Q: What are the two sequences?

A: The target, an ArsR family transcriptional regulator from Candidatus Woesearchaeota: MYIDMMSDLNLFKALGEETKHKILQVLSDGERCACEIPSKIDRTQSNTSMHLAKLLEWGIIKFRRDGKKILYSIKDNRVNALFKVLKVKK

The starting minibinder, 80 residues long: KKKKEKKKVIKIVLKALLKDSNYSEDILRALFVLVDIFEKKLNGEYTEETMEKSAEKVKNMSKKELRKYRKKLLKKWEKQ

Computed backbone of the complex, before any changes:
Amino acid sequence: MYIDMMSDLNLFKALGEETKHKILQVLSDGERCACEIPSKIDRTQSNTSMHLAKLLEWGIIKFRRDGKKILYSIKDNRVNALFKVLKVKK
Amino acid sequence: KKKKEKKKVIKIVLKALLKDSNYSEDILRALFVLVDIFEKKLNGEYTEETMEKSAEKVKNMSKKELRKYRKKLLKKWEKQ
């Protein structure tokens, strides 16, 4: 099926782009409010929003509303698995 | 036949991503693990242990070792 191929390509593109990589790293630590992500990755709100939109489009992240807040989290569990194995120390 | 054509597309994308000399060490390690995993999936050899073994290989590499490994991977993919 073609869908798994596009998912794989988009994952590579996301992890290979510095801003998207930082977003995914932050979200691998847990769900985050949209408001706090720009400062955590040292990017502007506008720049961060553009990358979040692409990650949503690619199905790598998801969001939910909690009152006035928009909360982002990882949807593609391969991201969580990847950062878990790369964080393992000695 | 369709899977073989998509394997070629993935290889081209991986090759392009690995040639960029501006990648940080964190990005290189993540991409190297993904390359190994996707190759194992294409060969029907993927297991949960595959990701851990691949990560162990690269997580302790120095900057020089990562760059050398990148060159090795590029040559490997060029042959395929």

Q: What is the site like?

A: It is mostly helical. The target offers nonpolar side chains around Phe12, Leu15, Leu82 and Val85, bordered by charged ones such as Asp8, Glu18 and Arg78. All structures and effects on binding here are computed, not measured. Each variant mutates the binder and is compared with the parent sequence, the best design so far.

Q: What happens with Leu14→Val, Leu34→Met and Ala55→Thr?

A: Predicted affinity decreases sharply. In the parent, Leu14 touches target Phe12, Leu34 meets Leu11, Phe12, Leu15 and Leu82, and Ala55 faces Val85. The variant has no reliable pose, so its contacts are unknown.

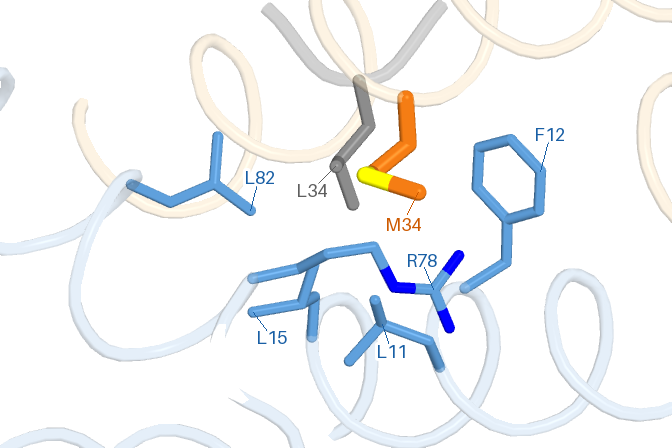
Leu34→Met near target Phe12, Leu15 and Leu82, with the old side chain gray, the new one orange and target residues blue. In every panel, a dashed line is a polar contact in that particular model; the text follows the consensus of the predictions, so the two can differ.

Q: And Ile27→Val, Ala30→Arg and Lys59→Arg?

A: The variant ranks far lower, with no dependable pose. Ile27 normally covers target Gly16, Glu18 and His21, and Lys59 hydrogen-bonds to the target's Val88 backbone. Ala30 grazes target His21, Leu82 and Leu86, where a long, charged arginine may fit badly.

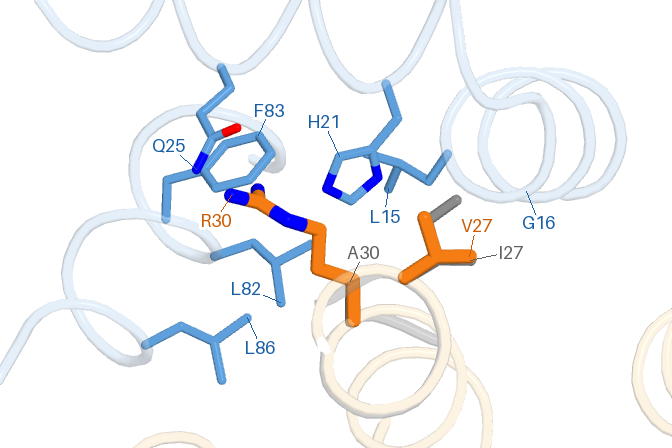
Ile27→Val and Ala30→Arg, overlaid on the parent's pose near target Gly16, His21 and Leu82.

Q: What about Val9→Ser, Phe38→Leu and Ala55→Thr?

A: The predicted effect is strongly negative, and the pose is uncertain. Serine and threonine bring hydroxyls to positions facing the target's nonpolar Leu9 and Val85, while leucine replaces a ring touching Asp8 and Phe12. Any could contribute.

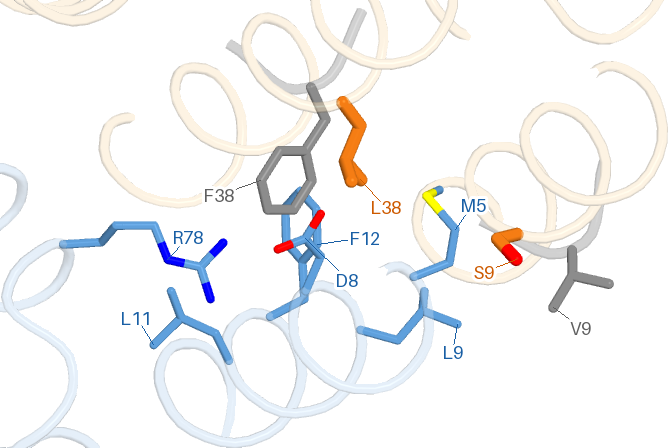
Phe38→Leu and Val9→Ser near target Asp8, Leu9 and Phe12.

Q: How do Ile27→Leu, Ala55→Phe and Lys59→Phe fare?

A: By the model, this variant is much less likely to bind. Two bulky rings could crowd the region of target Val85 and Val88, but without a trustworthy pose that remains a guess.

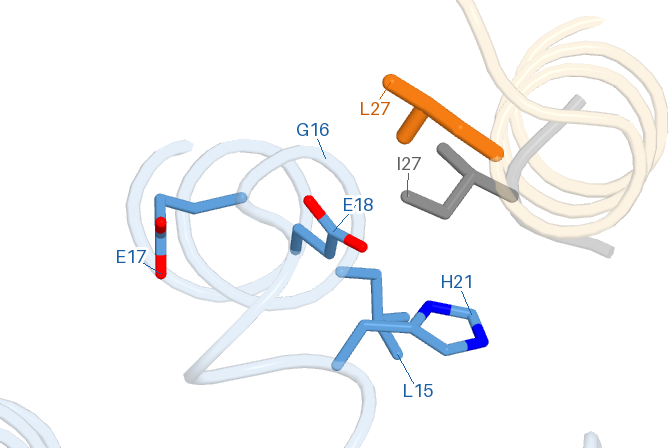
Ile27→Leu, overlaid on the parent's pose near target Gly16, Glu18 and His21.

Q: What do Lys6→Arg, Leu14→Val and Ile27→Asp do?

A: The modelled interaction gets much weaker, with no convincing pose. The original residues contact target Met5, Phe12 and the Gly16 patch, respectively. Aspartate might be repelled by the target's Glu18 in that patch.

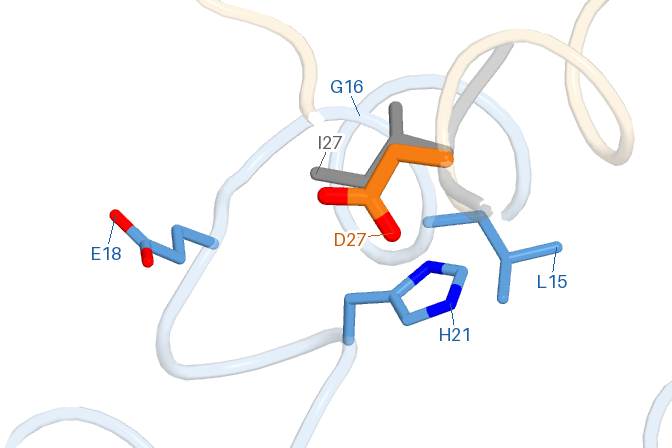
Ile27→Asp, overlaid on the parent's pose near target Glu18 and His21.

Q: And Tyr23→Leu alone?

A: It ranks lower, so the starting design remains the parent. The loop tyrosine rests on target Gly16, which leucine scarcely reaches. A flat ring may suit the backbone that glycine leaves exposed. Binder helix 2 also loses contacts with target Leu11, Phe12 and Leu15.

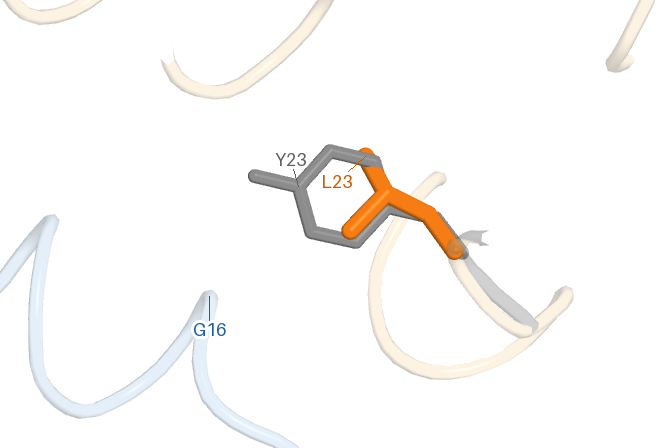
Tyr23→Leu beside target Gly16.

Q: What comes of Val13→Ala, Phe32→Leu and Phe38→Ile?

A: Predicted affinity increases, and this becomes the parent sequence. Ala13 still touches target Leu9, Ile38 keeps target Asp8 but leaves Phe12, and position 32 has no lasting contact either way. Binder Leu18 now reaches target Phe12, and Arg29 reaches Leu86, though other contacts go. Smaller side chains may let the helices settle differently.

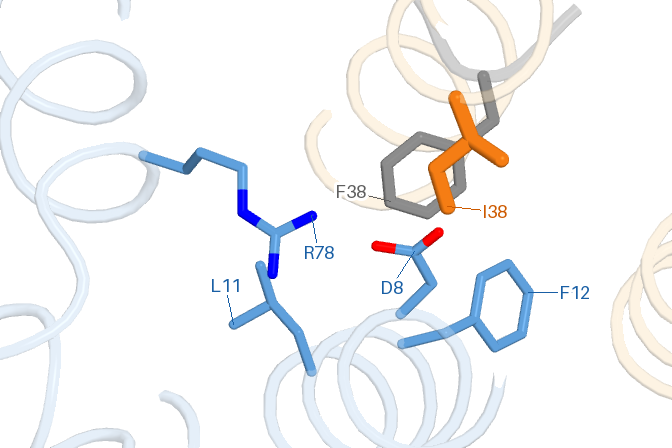
Phe38→Ile near target Asp8 and Phe12.

Q: What about Ile27→Arg, Ala30→Met and Ile38→Pro?

A: The variant ranks much lower. Arg27 adds a hydrogen bond to the target's Gly16 backbone, and Met30 lies against target His21, Leu82, Phe83 and Leu86. However, Pro38 loses target Asp8, and proline, lacking a backbone amide hydrogen, may distort helix 2.

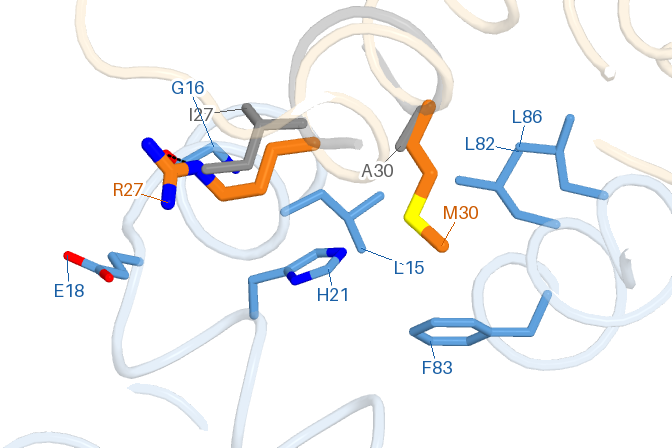
Ile27→Arg and Ala30→Met near target Gly16, His21 and Leu82.

Q: And Ala16→Ile, Leu18→Arg and Met51→Leu?

A: The modelled interaction gets stronger, and all three are carried forward. Ile16 reaches target Phe12 and Lys13, where alanine made no steady contact. Arg18 gives up target Phe12, while Leu51 retains methionine's contacts with target Arg78, Ala81 and Leu82. The added nonpolar surface at position 16 plausibly helps, though it is not tested alone.

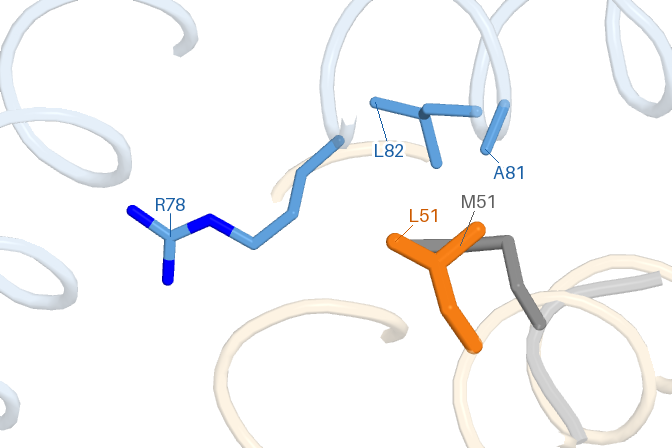
Met51→Leu near target Arg78, Ala81 and Leu82.

Q: How do Asp26→Gly, Ile27→Arg and Leu51→Tyr turn out?

A: Predicted affinity decreases greatly. Arg27 again hydrogen-bonds to target Gly16, but no longer packs against it, and Tyr51 loses target Ala81. Position 26 hardly meets the target before or after, although flexible glycine may loosen its helix.

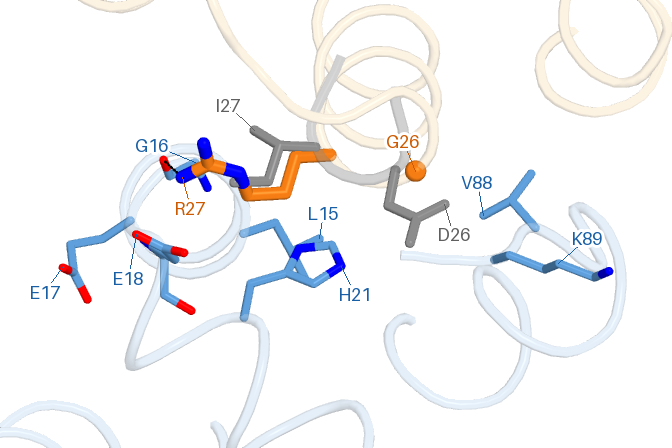
Ile27→Arg and Asp26→Gly near target Gly16, His21 and Val88.

Q: What follows from Ala13→Leu, Ile27→Val and Glu56→Trp?

A: The predicted effect is large and negative. Leu13 still meets target Phe12, Val27 the Gly16 patch and Trp56 Val85. Binder Lys6 loses target Met5, but Ser24 gains a hydrogen bond to target Glu18. The contacts do not explain the drop.

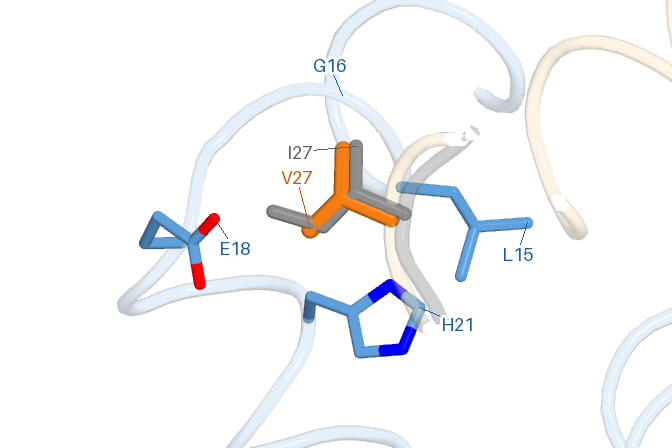
Ile27→Val near target Gly16, Glu18 and His21.

Q: And Ile16→Thr, Lys41→Glu and Leu51→Phe?

A: This variant is less likely to bind, by the model. Thr16 loses target Phe12 and Lys13. Glu41 trades lysine's salt bridges with target Asp4 and Asp8 for one with Arg78, and Phe51 exchanges target Arg78 for Val85. Pairing with the arginine may not repay those losses.

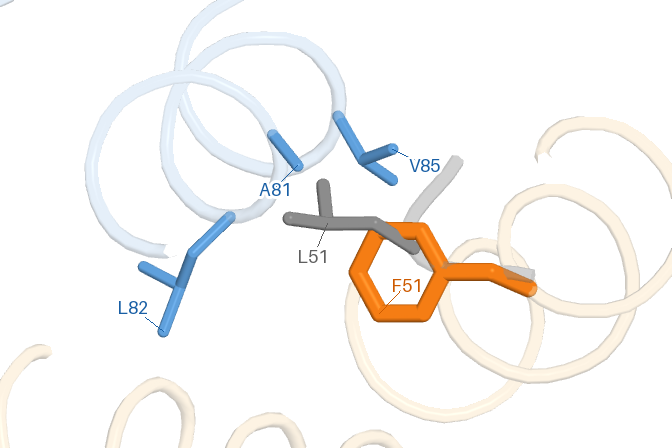
Leu51→Phe near target Ala81, Leu82 and Val85, with the old binder overlaid on the new pose.

Q: What does Val35→Ile do?

A: It ranks higher and becomes the parent sequence. Both side chains touch target Phe12, and binder Leu31 gains contact with target Leu15. Isoleucine keeps valine's branched shape and adds one carbon, probably filling the space beside the ring better.

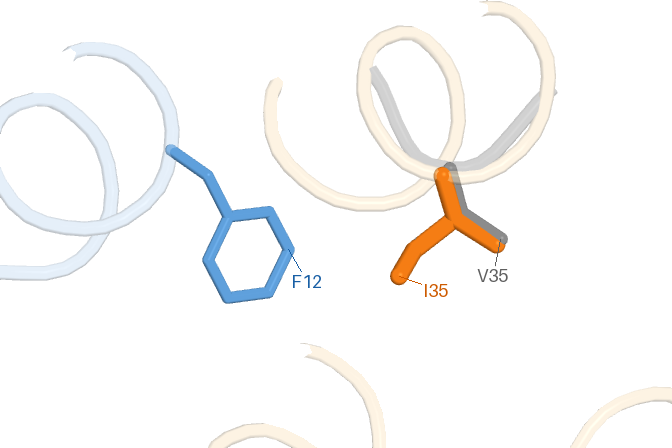
Val35→Ile beside target Phe12.

Q: What about Ile27→His, Leu31→Ile and Asn60→Ser?

A: The modelled interaction gets far weaker, and no reliable pose emerges. Ile27 and Leu31 together cover target Phe12, Leu15, Gly16, Glu18 and His21, so changed polarity or branching could spoil the fit. Asn60, in a loop, has no steady contact to lose.

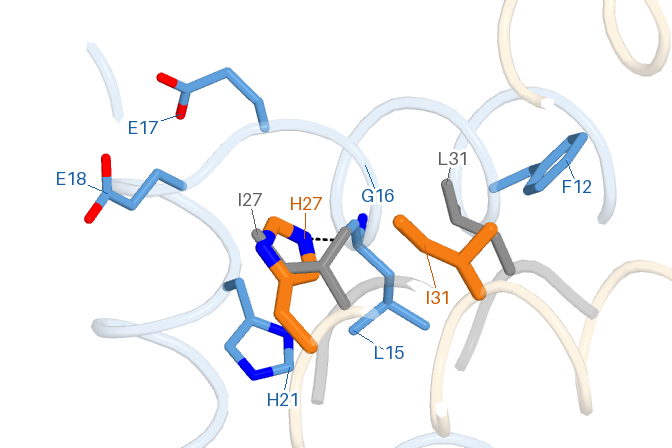
Ile27→His and Leu31→Ile near target Phe12, Gly16 and His21.

Q: And Lys59→Arg by itself?

A: Predicted affinity decreases. Lysine lies against target Val85, whereas arginine hydrogen-bonds to its backbone. That bond may not compensate for the lost nonpolar contact.

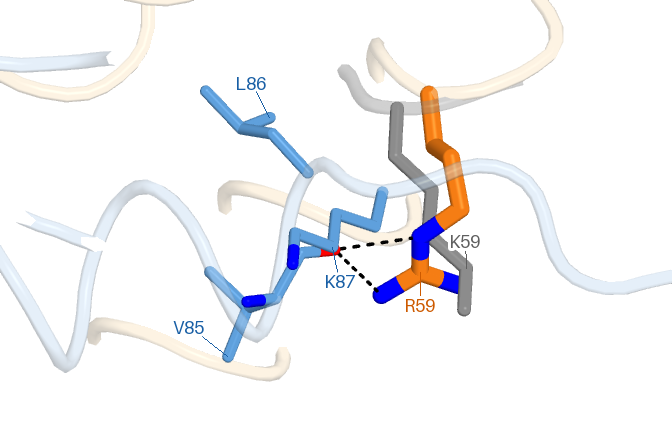
Lys59→Arg near target Val85.

Q: How do Lys2→Arg, Ile10→Leu and Val33→Leu fare?

A: They rank far lower. Positions 2 and 10 stay clear of the target. Leu33 keeps target Leu82 and adds Leu86, but binder Ala30 and Leu34 lose target Leu15, and Ile38 loses Asp8. The longer side chain may shift helix 2.

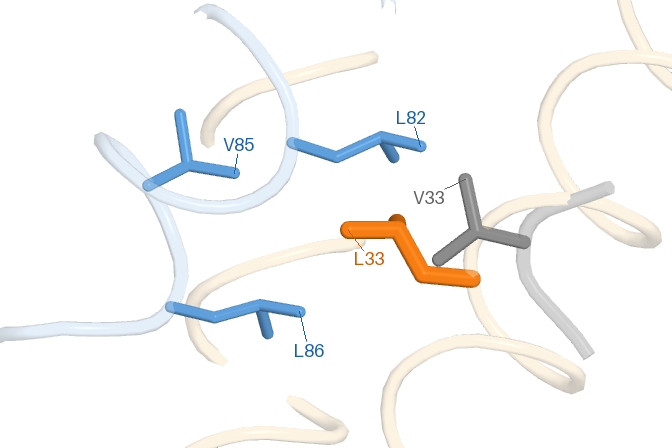
Val33→Leu near target Leu82, Val85 and Leu86.

Q: Which design is best overall?

A: The one carrying Val13→Ala, Ala16→Ile, Leu18→Arg, Phe32→Leu, Val35→Ile, Phe38→Ile and Met51→Leu. It ranks far higher than the start, with a confidently predicted interface: KKKKEKKKVIKIALKILRKDSNYSEDILRALLVLIDIIEKKLNGEYTEETLEKSAEKVKNMSKKELRKYRKKLLKKWEKQ

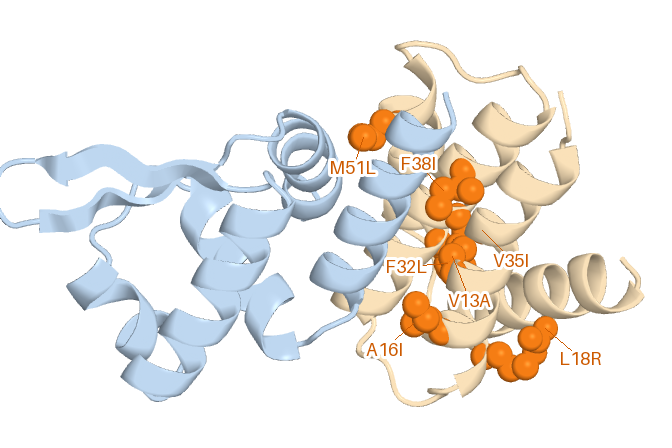
The final complex, with the target pale blue, the binder pale orange and mutated side chains as orange spheres.

Q: What does this target want from a binder?

A: The predictions favor nonpolar cover for target Phe12 and Leu15, supplied by binder Ala13, Ile16, Ala30, Leu31, Leu34 and Ile35, with Ile35 supported by a single mutation. They favor moderate aliphatic residues, Val33 and Leu51, against target Leu82, and small Ala55 beside Val85. Binder Lys41 complements target Asp4 and Asp8, and single mutations support keeping Tyr23 and Lys59.

Binder Ile27 looks worth preserving over target Gly16, Glu18 and His21: every variant replacing it ranks far lower, although each carries other mutations. With the same caveat, the predictions argue against proline or glycine in helix 2, aromatic rings at position 51, and polar replacements for nonpolar contacts. An added hydrogen bond does not by itself ensure higher predicted affinity.